The target was an ArsR family transcriptional regulator. Its binding site was a largely helical surface where hydrophobic side chains lay among polar and charged ones, and the binder was a nanobody.

Target sequence: MDDDQLDAIFQALSNPTRRALIEELATGPANVTELAEPHDMSLAAVSKHLQVLADAGLIEVEQDGRVRQCHLEAAPLSVAFSWLTQYRVFWEDRLDALADHLEHETND

Starting nanobody: EVQLVESGGGLVQPGRSLTLSCAASGFGSSIFGTGWYRQAPGKQRELVAAIVLDYTNYADSVKGRFTISRDNAKNSIYLQMNSLRPEDTALYYCAAFTLKELKFYWGQGTQVTVSS

Predicted starting complex, target first:
Amino acid sequence: MDDDQLDAIFQALSNPTRRALIEELATGPANVTELAEPHDMSLAAVSKHLQVLADAGLIEVEQDGRVRQCHLEAAPLSVAFSWLTQYRVFWEDRLDALADHLEHETND
Amino acid sequence: EVQLVESGGGLVQPGRSLTLSCAASGFGSSIFGTGWYRQAPGKQRELVAAIVLDYTNYADSVKGRFTISRDNAKNSIYLQMNSLRPEDTALYYCAAFTLKELKFYWGQGTQVTVSS
Repeated sequence: MDDDQLDAIFQALSNPTRRALIEELATGPANVTELAEPHDMSLAAVSKHLQVLADAGLIEVEQDGRVRQCHLEAAPLSVAFSWLTQYRVFWEDRLDALADHLEHETND
Repeated sequence: EVQLVESGGGLVQPGRSLTLSCAASGFGSSIFGTGWYRQAPGKQRELVAAIVLDYTNYADSVKGRFTISRDNAKNSIYLQMNSLRPEDTALYYCAAFTLKELKFYWGQGTQVTVSS
């Protein structure tokens, strides 16, 4: 995995809505309407989040007739997880700081 | 309280097998990824095996000998260790990662000693 892809994965995971979307897709494929339903967001806003996930390689969007199905791409996540666990101390420090920053940003 | 409790370590002869178990409890959200780490005396900790969703990864040194698995109904993670070598001697840690909290959790470790 190159540095640009790893950066894109971290950017995609920095947002709690995108993390929730990943967890929903971990239970199975879903379309945009199904993914938007639990969130108080427009379909356009959820679609922007899904595009960030797709650009990071974390989901694949497949056209099935008139319906667009989103599938989680677990392989990049598994590689990123394995890479980060090699640097456990660094990873924990970075994630804690990022989570704290995101909480303060959303409250601002 | 979040807990990861490893078991199954011990003293074994080279070439033999062990199965490590890790029981997870107290998590308020889904466990996204899990794995086994090990640390031998005087060495850095290293990843042995990991599962993220349906994908598994192994350290090169254990490929073909070790198999990681999980049982979601029991909230348990296993490491089957075959063809054990003295170089596998280490303290083995179970790890879990929750995506919602962006946080790693660690067990206390279980000792595996491979010696005559």

Every structure and every effect on binding described here was computed, not measured. Residues are numbered sequentially along each chain, without an antibody scheme. All mutations were in the binder, and each mutant was built from and compared with the best design so far, called the reference.

## Mutant 1: position 97

Methionine went in place of Phe97, a CDR3 residue that rested against target Phe81. With this swap, the binder was predicted to bind much like the reference, which was retained. Methionine also met Phe81, suggesting that this contact did not require an aromatic ring.

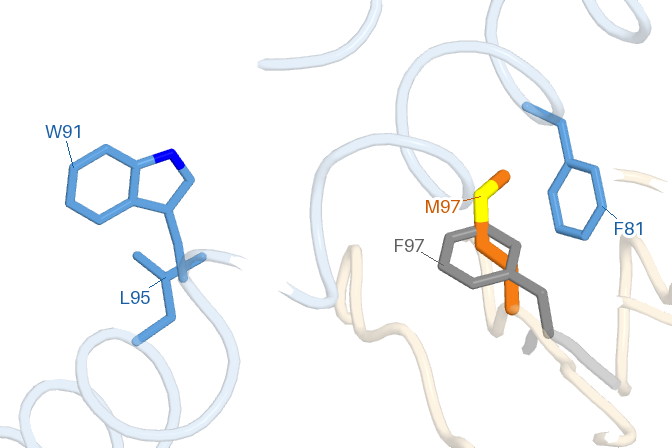
Methionine (orange) in place of Phe97 (gray), with target Phe81, Trp91 and Leu95 (blue). In every panel, a dashed line is a polar contact in that particular model; some don't hold up in repeat predictions, and the text doesn't count them.

## Mutant 2: position 32

Glutamate went in place of Phe32, which lay in CDR1 against target Ile22 and Leu77. Predicted affinity decreased relative to the reference. No reliable pose emerged, plausibly because a carboxylate is costly to bury beside aliphatic side chains.

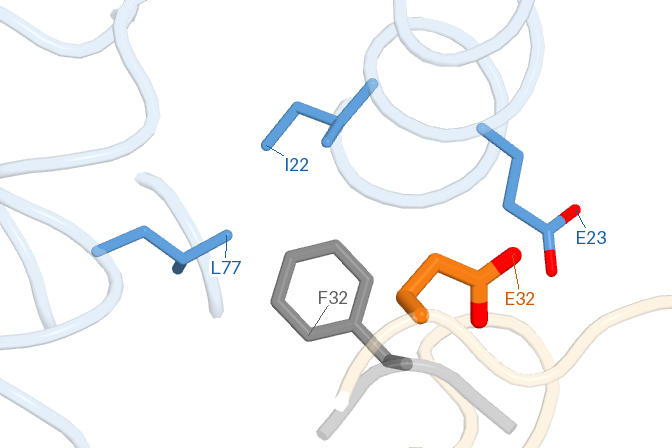
Glutamate in place of Phe32, with target Ile22, Glu23 and Leu77.

## Mutant 3: position 97

Tryptophan went in place of Phe97, the neighbour of target Phe81. The modelled grip was tighter than before, and this mutant became the reference. Trp97 kept Phe81 and added target Leu13, so the larger indole probably spanned more of the hydrophobic surface than phenylalanine or methionine had.

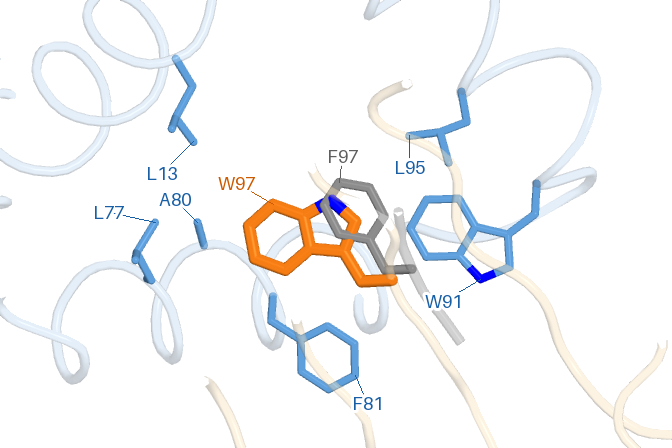
Tryptophan in place of Phe97, with target Leu13, Leu77 and Phe81.

## Mutant 4: positions 33, 35, 53 and 102

Leucine went in place of Gly33 and alanine in place of Gly35, both of which had grazed target Phe81. Phenylalanine replaced Leu53, which met target Ala26, Leu72 and Ala74, and isoleucine replaced Leu102, which met target Arg19 and Ala99. In short, worse binding was predicted.

Leu33 reached target Phe81, Phe53 added Leu77 and Ile102 added Leu13, but the binder shifted and its Phe32 and Ala50 lost their partners. The extra bulk may have displaced existing packing.

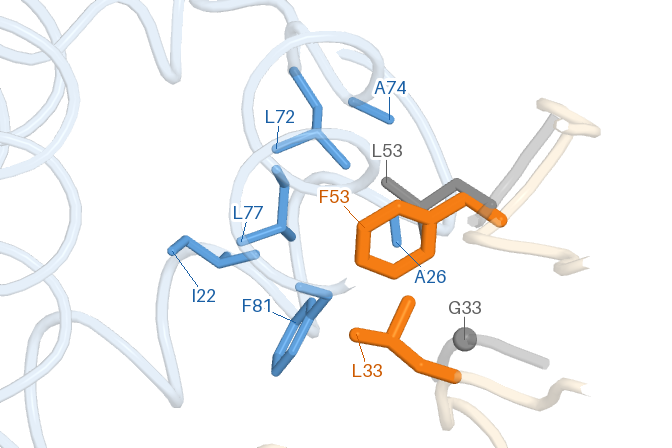
Phenylalanine in place of Leu53 and leucine in place of Gly33, with target Ala26, Leu77 and Phe81.

## Mutant 5: positions 55, 101, 102 and 104

This mutant carried alanine in place of Tyr55, glutamine for Glu101, valine for Leu102 and glutamate for Phe104. Tyr55 had covered target Ala74, Ala75 and Ser78, and Phe104 had covered target Phe81, Leu84, Thr85, Trp91 and Leu95. The swaps gave a far weaker predicted binder, with no dependable pose. Charge in that mostly nonpolar patch around position 104 was one possible cause.

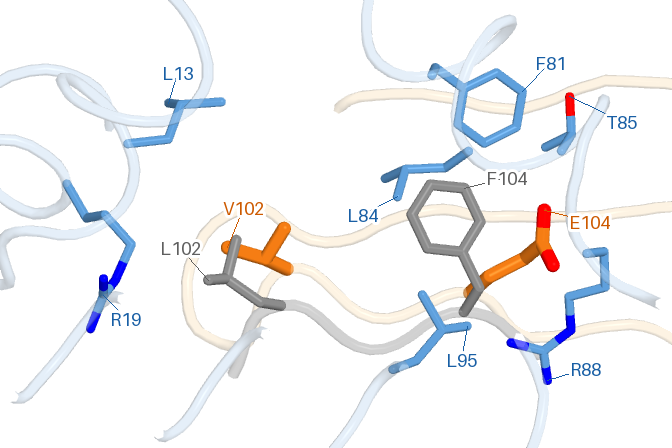
Glutamate in place of Phe104 and valine in place of Leu102, with target Arg19, Phe81 and Leu84.

## Mutant 6: position 55

Tryptophan went in place of Tyr55, the CDR2 residue over target Ala74, Ala75 and Ser78. Computed affinity fell below that of the reference. The binder's placement became uncertain, perhaps because this patch accommodated the bulkier ring poorly.

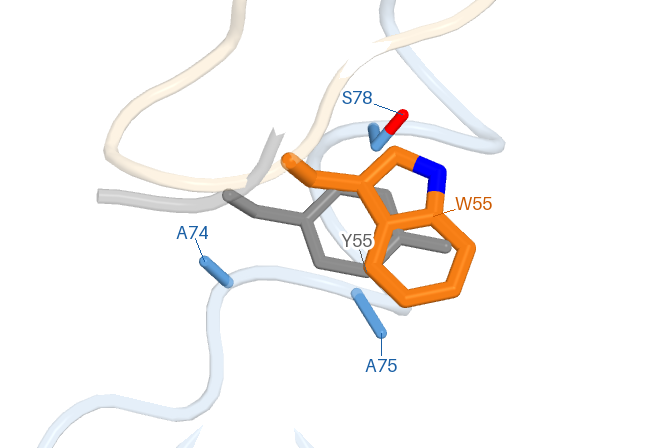
Tryptophan in place of Tyr55, with target Ala74, Ala75 and Ser78.

## Mutant 7: position 99

Glycine went in place of Leu99 in CDR3, which leaned on target Arg19 and Ile22 and made a backbone hydrogen bond to Arg19. The predicted grip was far looser, and no pose was convincing. Glycine presumably both removed the packing and made the loop more flexible.

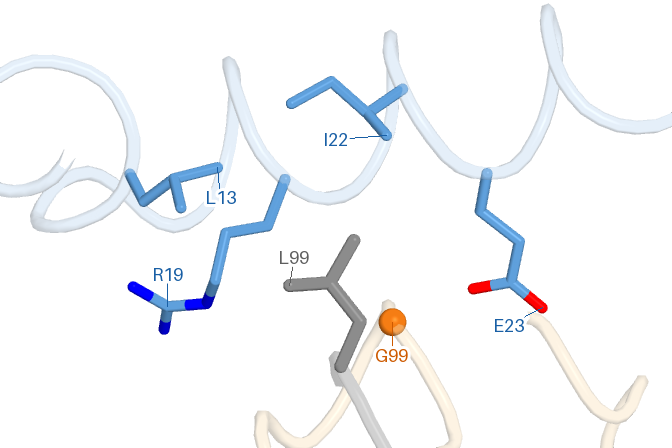
Glycine in place of Leu99, with target Arg19 and Ile22.

## Mutant 8: position 101

Aspartate went in place of Glu101, a CDR3 residue that only brushed target Ala99. The prediction, briefly, was worse binding. Aspartate held no steady contact, and the binder shifted, gaining some packing but parting its Trp97 from target Leu13 and its Phe104 from Trp91. The faint original contact did not explain this.

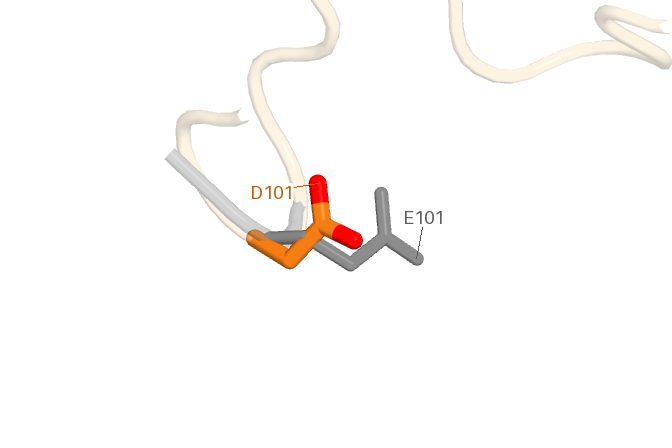
Aspartate in place of Glu101, with no target residue near enough to show.

## Mutant 9: positions 32, 55, 97 and 100

The mutations were leucine in place of Phe32, serine for Tyr55, phenylalanine for Trp97 and serine for Lys100. The old aromatics had touched target residues including Ile22, Ala74 and Leu13, respectively, and the Lys100 backbone had bonded to Arg19. The binder ended up weaker in the prediction. Those three contacts disappeared and the backbone bond moved to target Glu23, so thinner packing probably contributed.

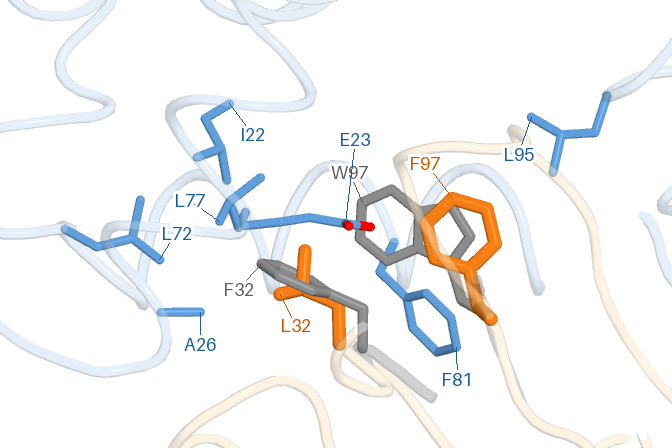
Phenylalanine in place of Trp97 and leucine in place of Phe32, with target Ile22, Leu77 and Phe81.

## Mutant 10: positions 52, 53, 102 and 104

Alanine went in place of Val52, aspartate replaced Leu102, and glycines replaced Leu53 and Phe104. Val52 had sat against target Leu77, Ser78 and Phe81, and the other three had also packed into the site. Predicted affinity dropped sharply, leaving no credible pose. Stripping hydrophobic surface from both CDR2 and CDR3 was the likely reason.

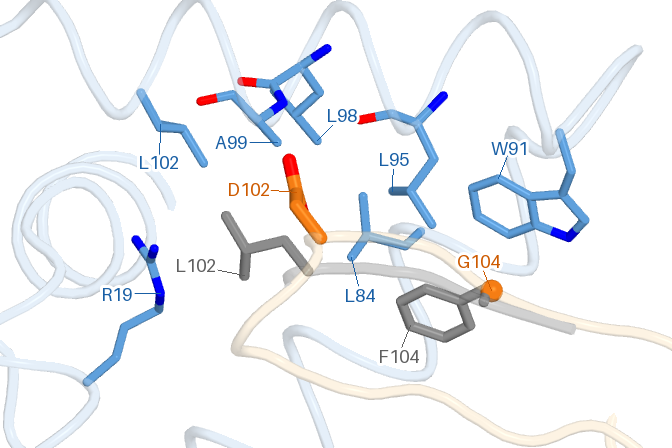
Aspartate in place of Leu102 and glycine in place of Phe104, overlaid on the reference pose, with target Arg19, Leu84 and Trp91.

## Mutant 11: positions 50, 97, 99 and 103

This mutant had histidine in place of Ala50, phenylalanine for Trp97, lysine for Leu99 and tyrosine for Lys103. Ala50 and Trp97 had shared target Phe81, Leu99 had met Arg19 and Ile22, and Lys103 had grazed Asp96. Its modelled grip was much looser, and its pose unresolved. Crowding at target Phe81 or a positive charge beside Arg19 could have been responsible.

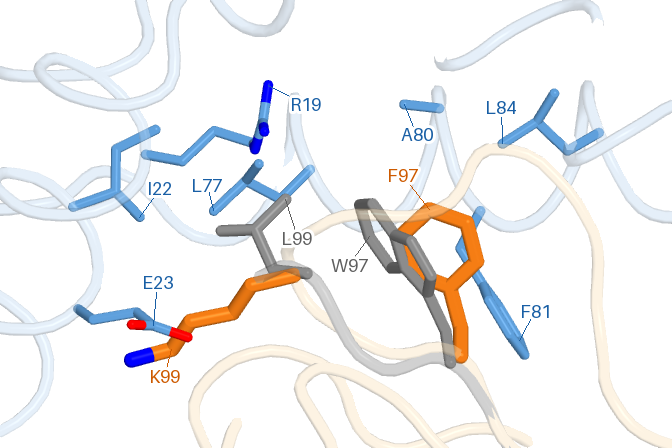
Phenylalanine in place of Trp97 and lysine in place of Leu99, overlaid on the reference pose, with target Arg19, Ile22 and Phe81.

## Mutant 12: positions 55, 101, 103 and 104

Threonine went in place of Tyr55, with glutamine for Glu101, arginine for Lys103 and asparagine for Phe104. The two aromatics had covered patches around target Ser78 and Leu84, whereas the charged pair had hardly made contact. In short, far worse binding was expected. No trustworthy pose remained, possibly because small polar side chains could not replace the rings.

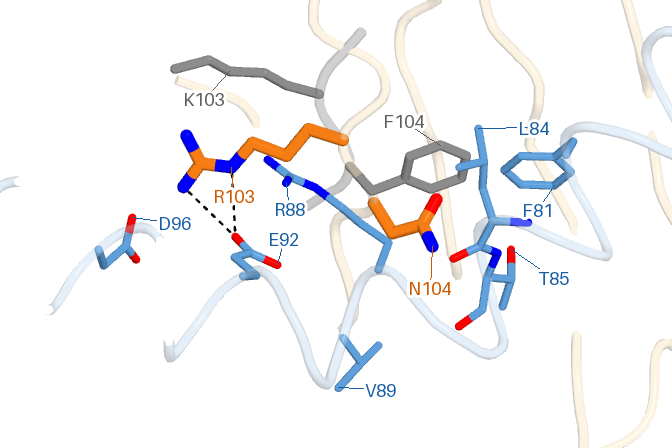
Asparagine in place of Phe104 and arginine in place of Lys103, with target Phe81, Leu84 and Asp96.

## Mutant 13: position 103

Glutamate went in place of Lys103, which lightly touched target Asp96. This swap left a weaker predicted binder. Glu103 found no steady partner, and the pose shifted, adding contacts with target Arg88 and Val89 but losing ones with Leu13, Leu77 and Trp91. Repulsion from Asp96 may have contributed in this setting.

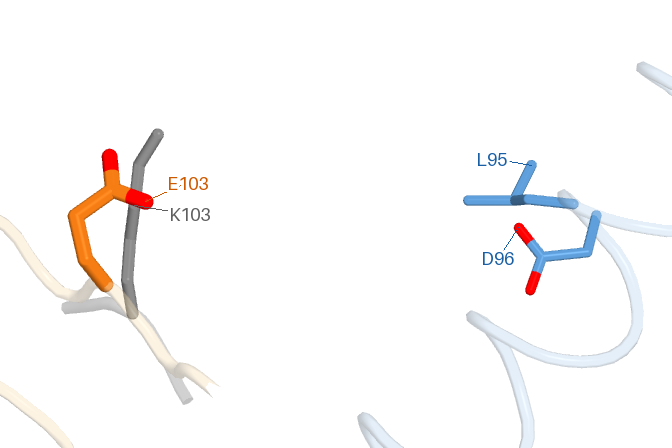
Glutamate in place of Lys103, with target Leu95 and Asp96.

## Mutant 14: positions 33, 52, 57 and 102

Aspartates went in place of Gly33 and Asn57, with isoleucine for Val52 and asparagine for Leu102. Gly33 and Val52 had bordered target Phe81, Asn57 had hydrogen-bonded to Ser78, and Leu102 had met Arg19. Computed affinity decreased greatly, and the binder could not be placed reliably. New carboxylates near a hydrophobic surface offered one explanation.

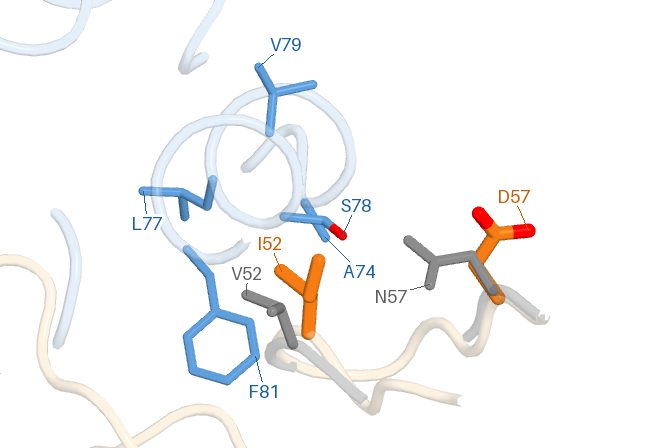
Isoleucine in place of Val52 and aspartate in place of Asn57, overlaid on the reference pose, with target Leu77, Ser78 and Phe81.

## Mutant 15: position 34

Isoleucine went in place of Thr34, a CDR1 residue that skimmed target Phe81. The predicted grip was looser than before. Ile34 made no lasting contact, and binder Phe104 lost target Trp91. The effect seemed indirect, and the contacts left its cause unclear.

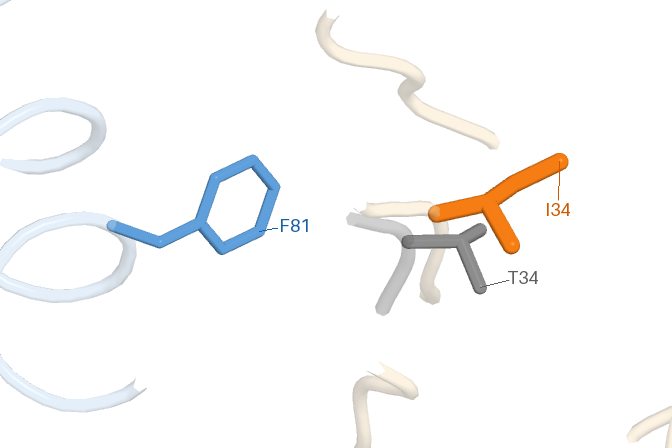
Isoleucine in place of Thr34, with target Phe81.

## Mutant 16: positions 97, 99, 103 and 104

CDR3 received phenylalanine in place of Trp97, isoleucine for Leu99, glutamate for Lys103 and leucine for Phe104. The old residues' target partners included Leu13, Arg19, Asp96 and Trp91, respectively. The prediction amounted to little or no change, and the reference stood.

Ile99 now reached target Leu13, Leu104 met Thr85 and Arg88, and Glu103 formed a salt bridge with Arg88. Phe97 and Glu103 had each been the poorer choice alone, so the combination apparently compensated.

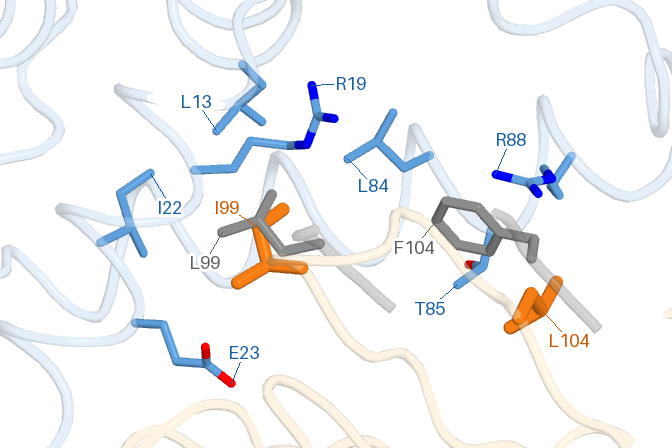
Leucine in place of Phe104 and isoleucine in place of Leu99, with target Leu13, Arg19, Thr85 and Arg88.

## Mutant 17: position 100

Alanine went in place of Lys100, whose backbone bonded to target Arg19. The swap made the modelled binder weaker. The bond moved to target Glu23, and the binder shifted, trading several contacts and separating its Trp97 from target Leu13. The lysine may have helped position CDR3, since the same bond had moved in the mutant carrying serine here.

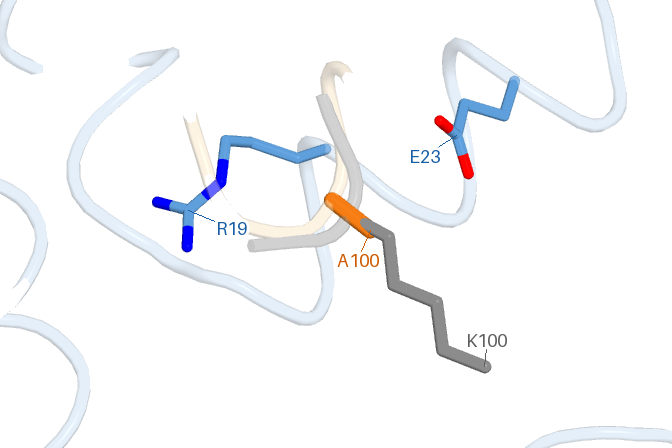
Alanine in place of Lys100, with target Arg19 and Glu23.

## Mutant 18: positions 30, 99, 102 and 104

Arginine went in place of Ser30, with isoleucine for Leu99, phenylalanine for Leu102 and leucine for Phe104. Ser30 in CDR1 had lacked a steady partner, both leucines had met target Arg19, and Phe104 had stretched from Phe81 to Leu95. Predicted affinity increased greatly, and this mutant became the reference.

Arg30 met target Ala26, Ile99 added Leu77, and Phe102 reached Phe10 and Leu13. Leu104 lay against target Phe81, Leu84, Thr85 and Arg88, while Trp97 gained Ala80. Fuller hydrophobic packing probably helped, though no single mutation could be credited.

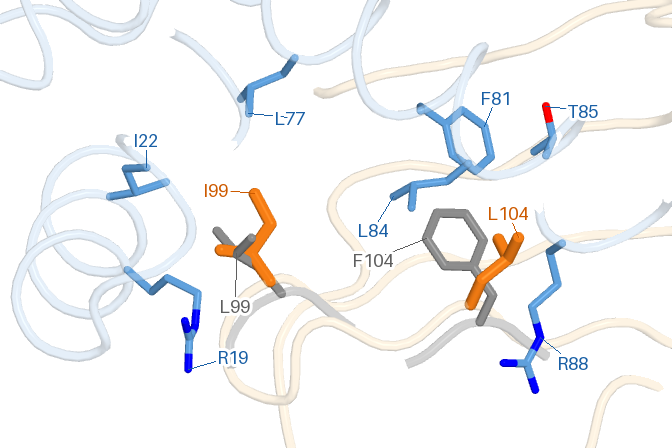
Leucine in place of Phe104 and isoleucine in place of Leu99, with target Arg19, Leu77, Phe81 and Leu84.

## Mutant 19: positions 32, 33, 50 and 99

Glutamine went in place of Phe32, with phenylalanine for Gly33, arginine for Ala50 and leucine for Ile99. Phe32 and Ile99 had shared target Ile22, while Gly33 and Ala50 had adjoined Phe81. The computed grip was far looser, with no well-defined pose. Large side chains beside Phe81 and the loss of the binder's Phe32 ring were plausible causes.

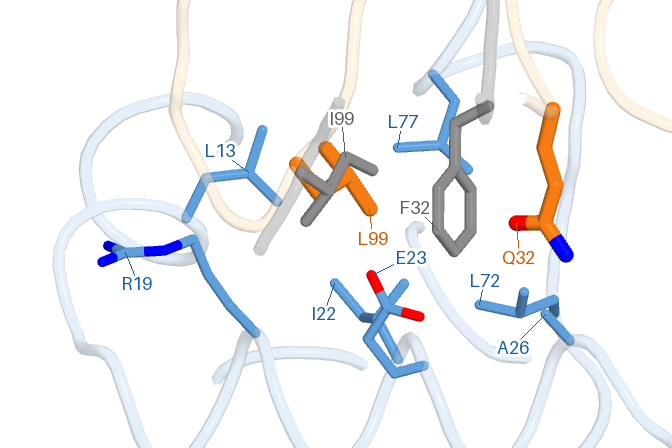
Leucine in place of Ile99 and glutamine in place of Phe32, overlaid on the reference pose, with target Arg19, Ile22 and Leu77.

## What the predictions favored

Mutant 18 was the best design, predicted to bind far better than the start. It carried Arg30, Trp97, Ile99, Phe102 and Leu104.

Final sequence: EVQLVESGGGLVQPGRSLTLSCAASGFGSRIFGTGWYRQAPGKQRELVAAIVLDYTNYADSVKGRFTISRDNAKNSIYLQMNSLRPEDTALYYCAAWTIKEFKLYWGQGTQVTVSS

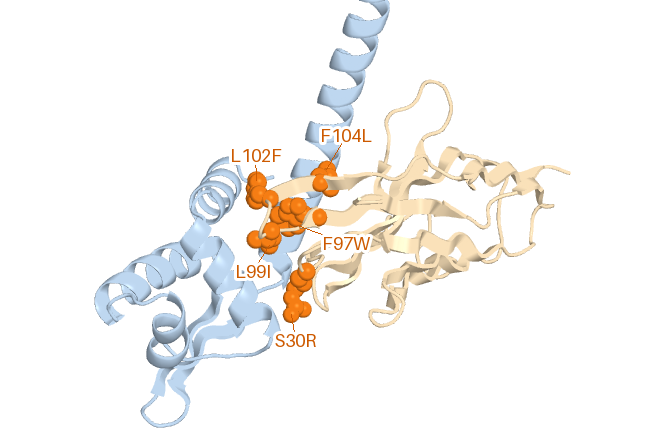
The final complex, with the target pale blue, the binder pale orange and side chains changed from the start as orange spheres.

The predictions favored broad hydrophobic coverage, led by CDR3. Tryptophan at binder position 97, the only improvement isolated by a single mutation, bridged target Leu13 and Phe81. It was best accompanied by branched aliphatic residues at 99 and 104, a backbone hydrogen bond from 99 to target Arg19, and an aromatic at 102 facing target Phe10. In the other loops, the best design kept aromatic Phe32 and Tyr55 and aliphatic Val52 and Leu53, with small residues at 33 and 50 leaving room for target Phe81.

The predictions disfavored charged, small polar or glycine replacements at the hydrophobic positions, and extra bulk at 33, 50 or 55, although much of that evidence came from combined mutations. They also favored keeping the binder's Thr34, Lys100, Glu101 and Lys103, where single mutations weakened modelled binding even though those side chains scarcely touched the target.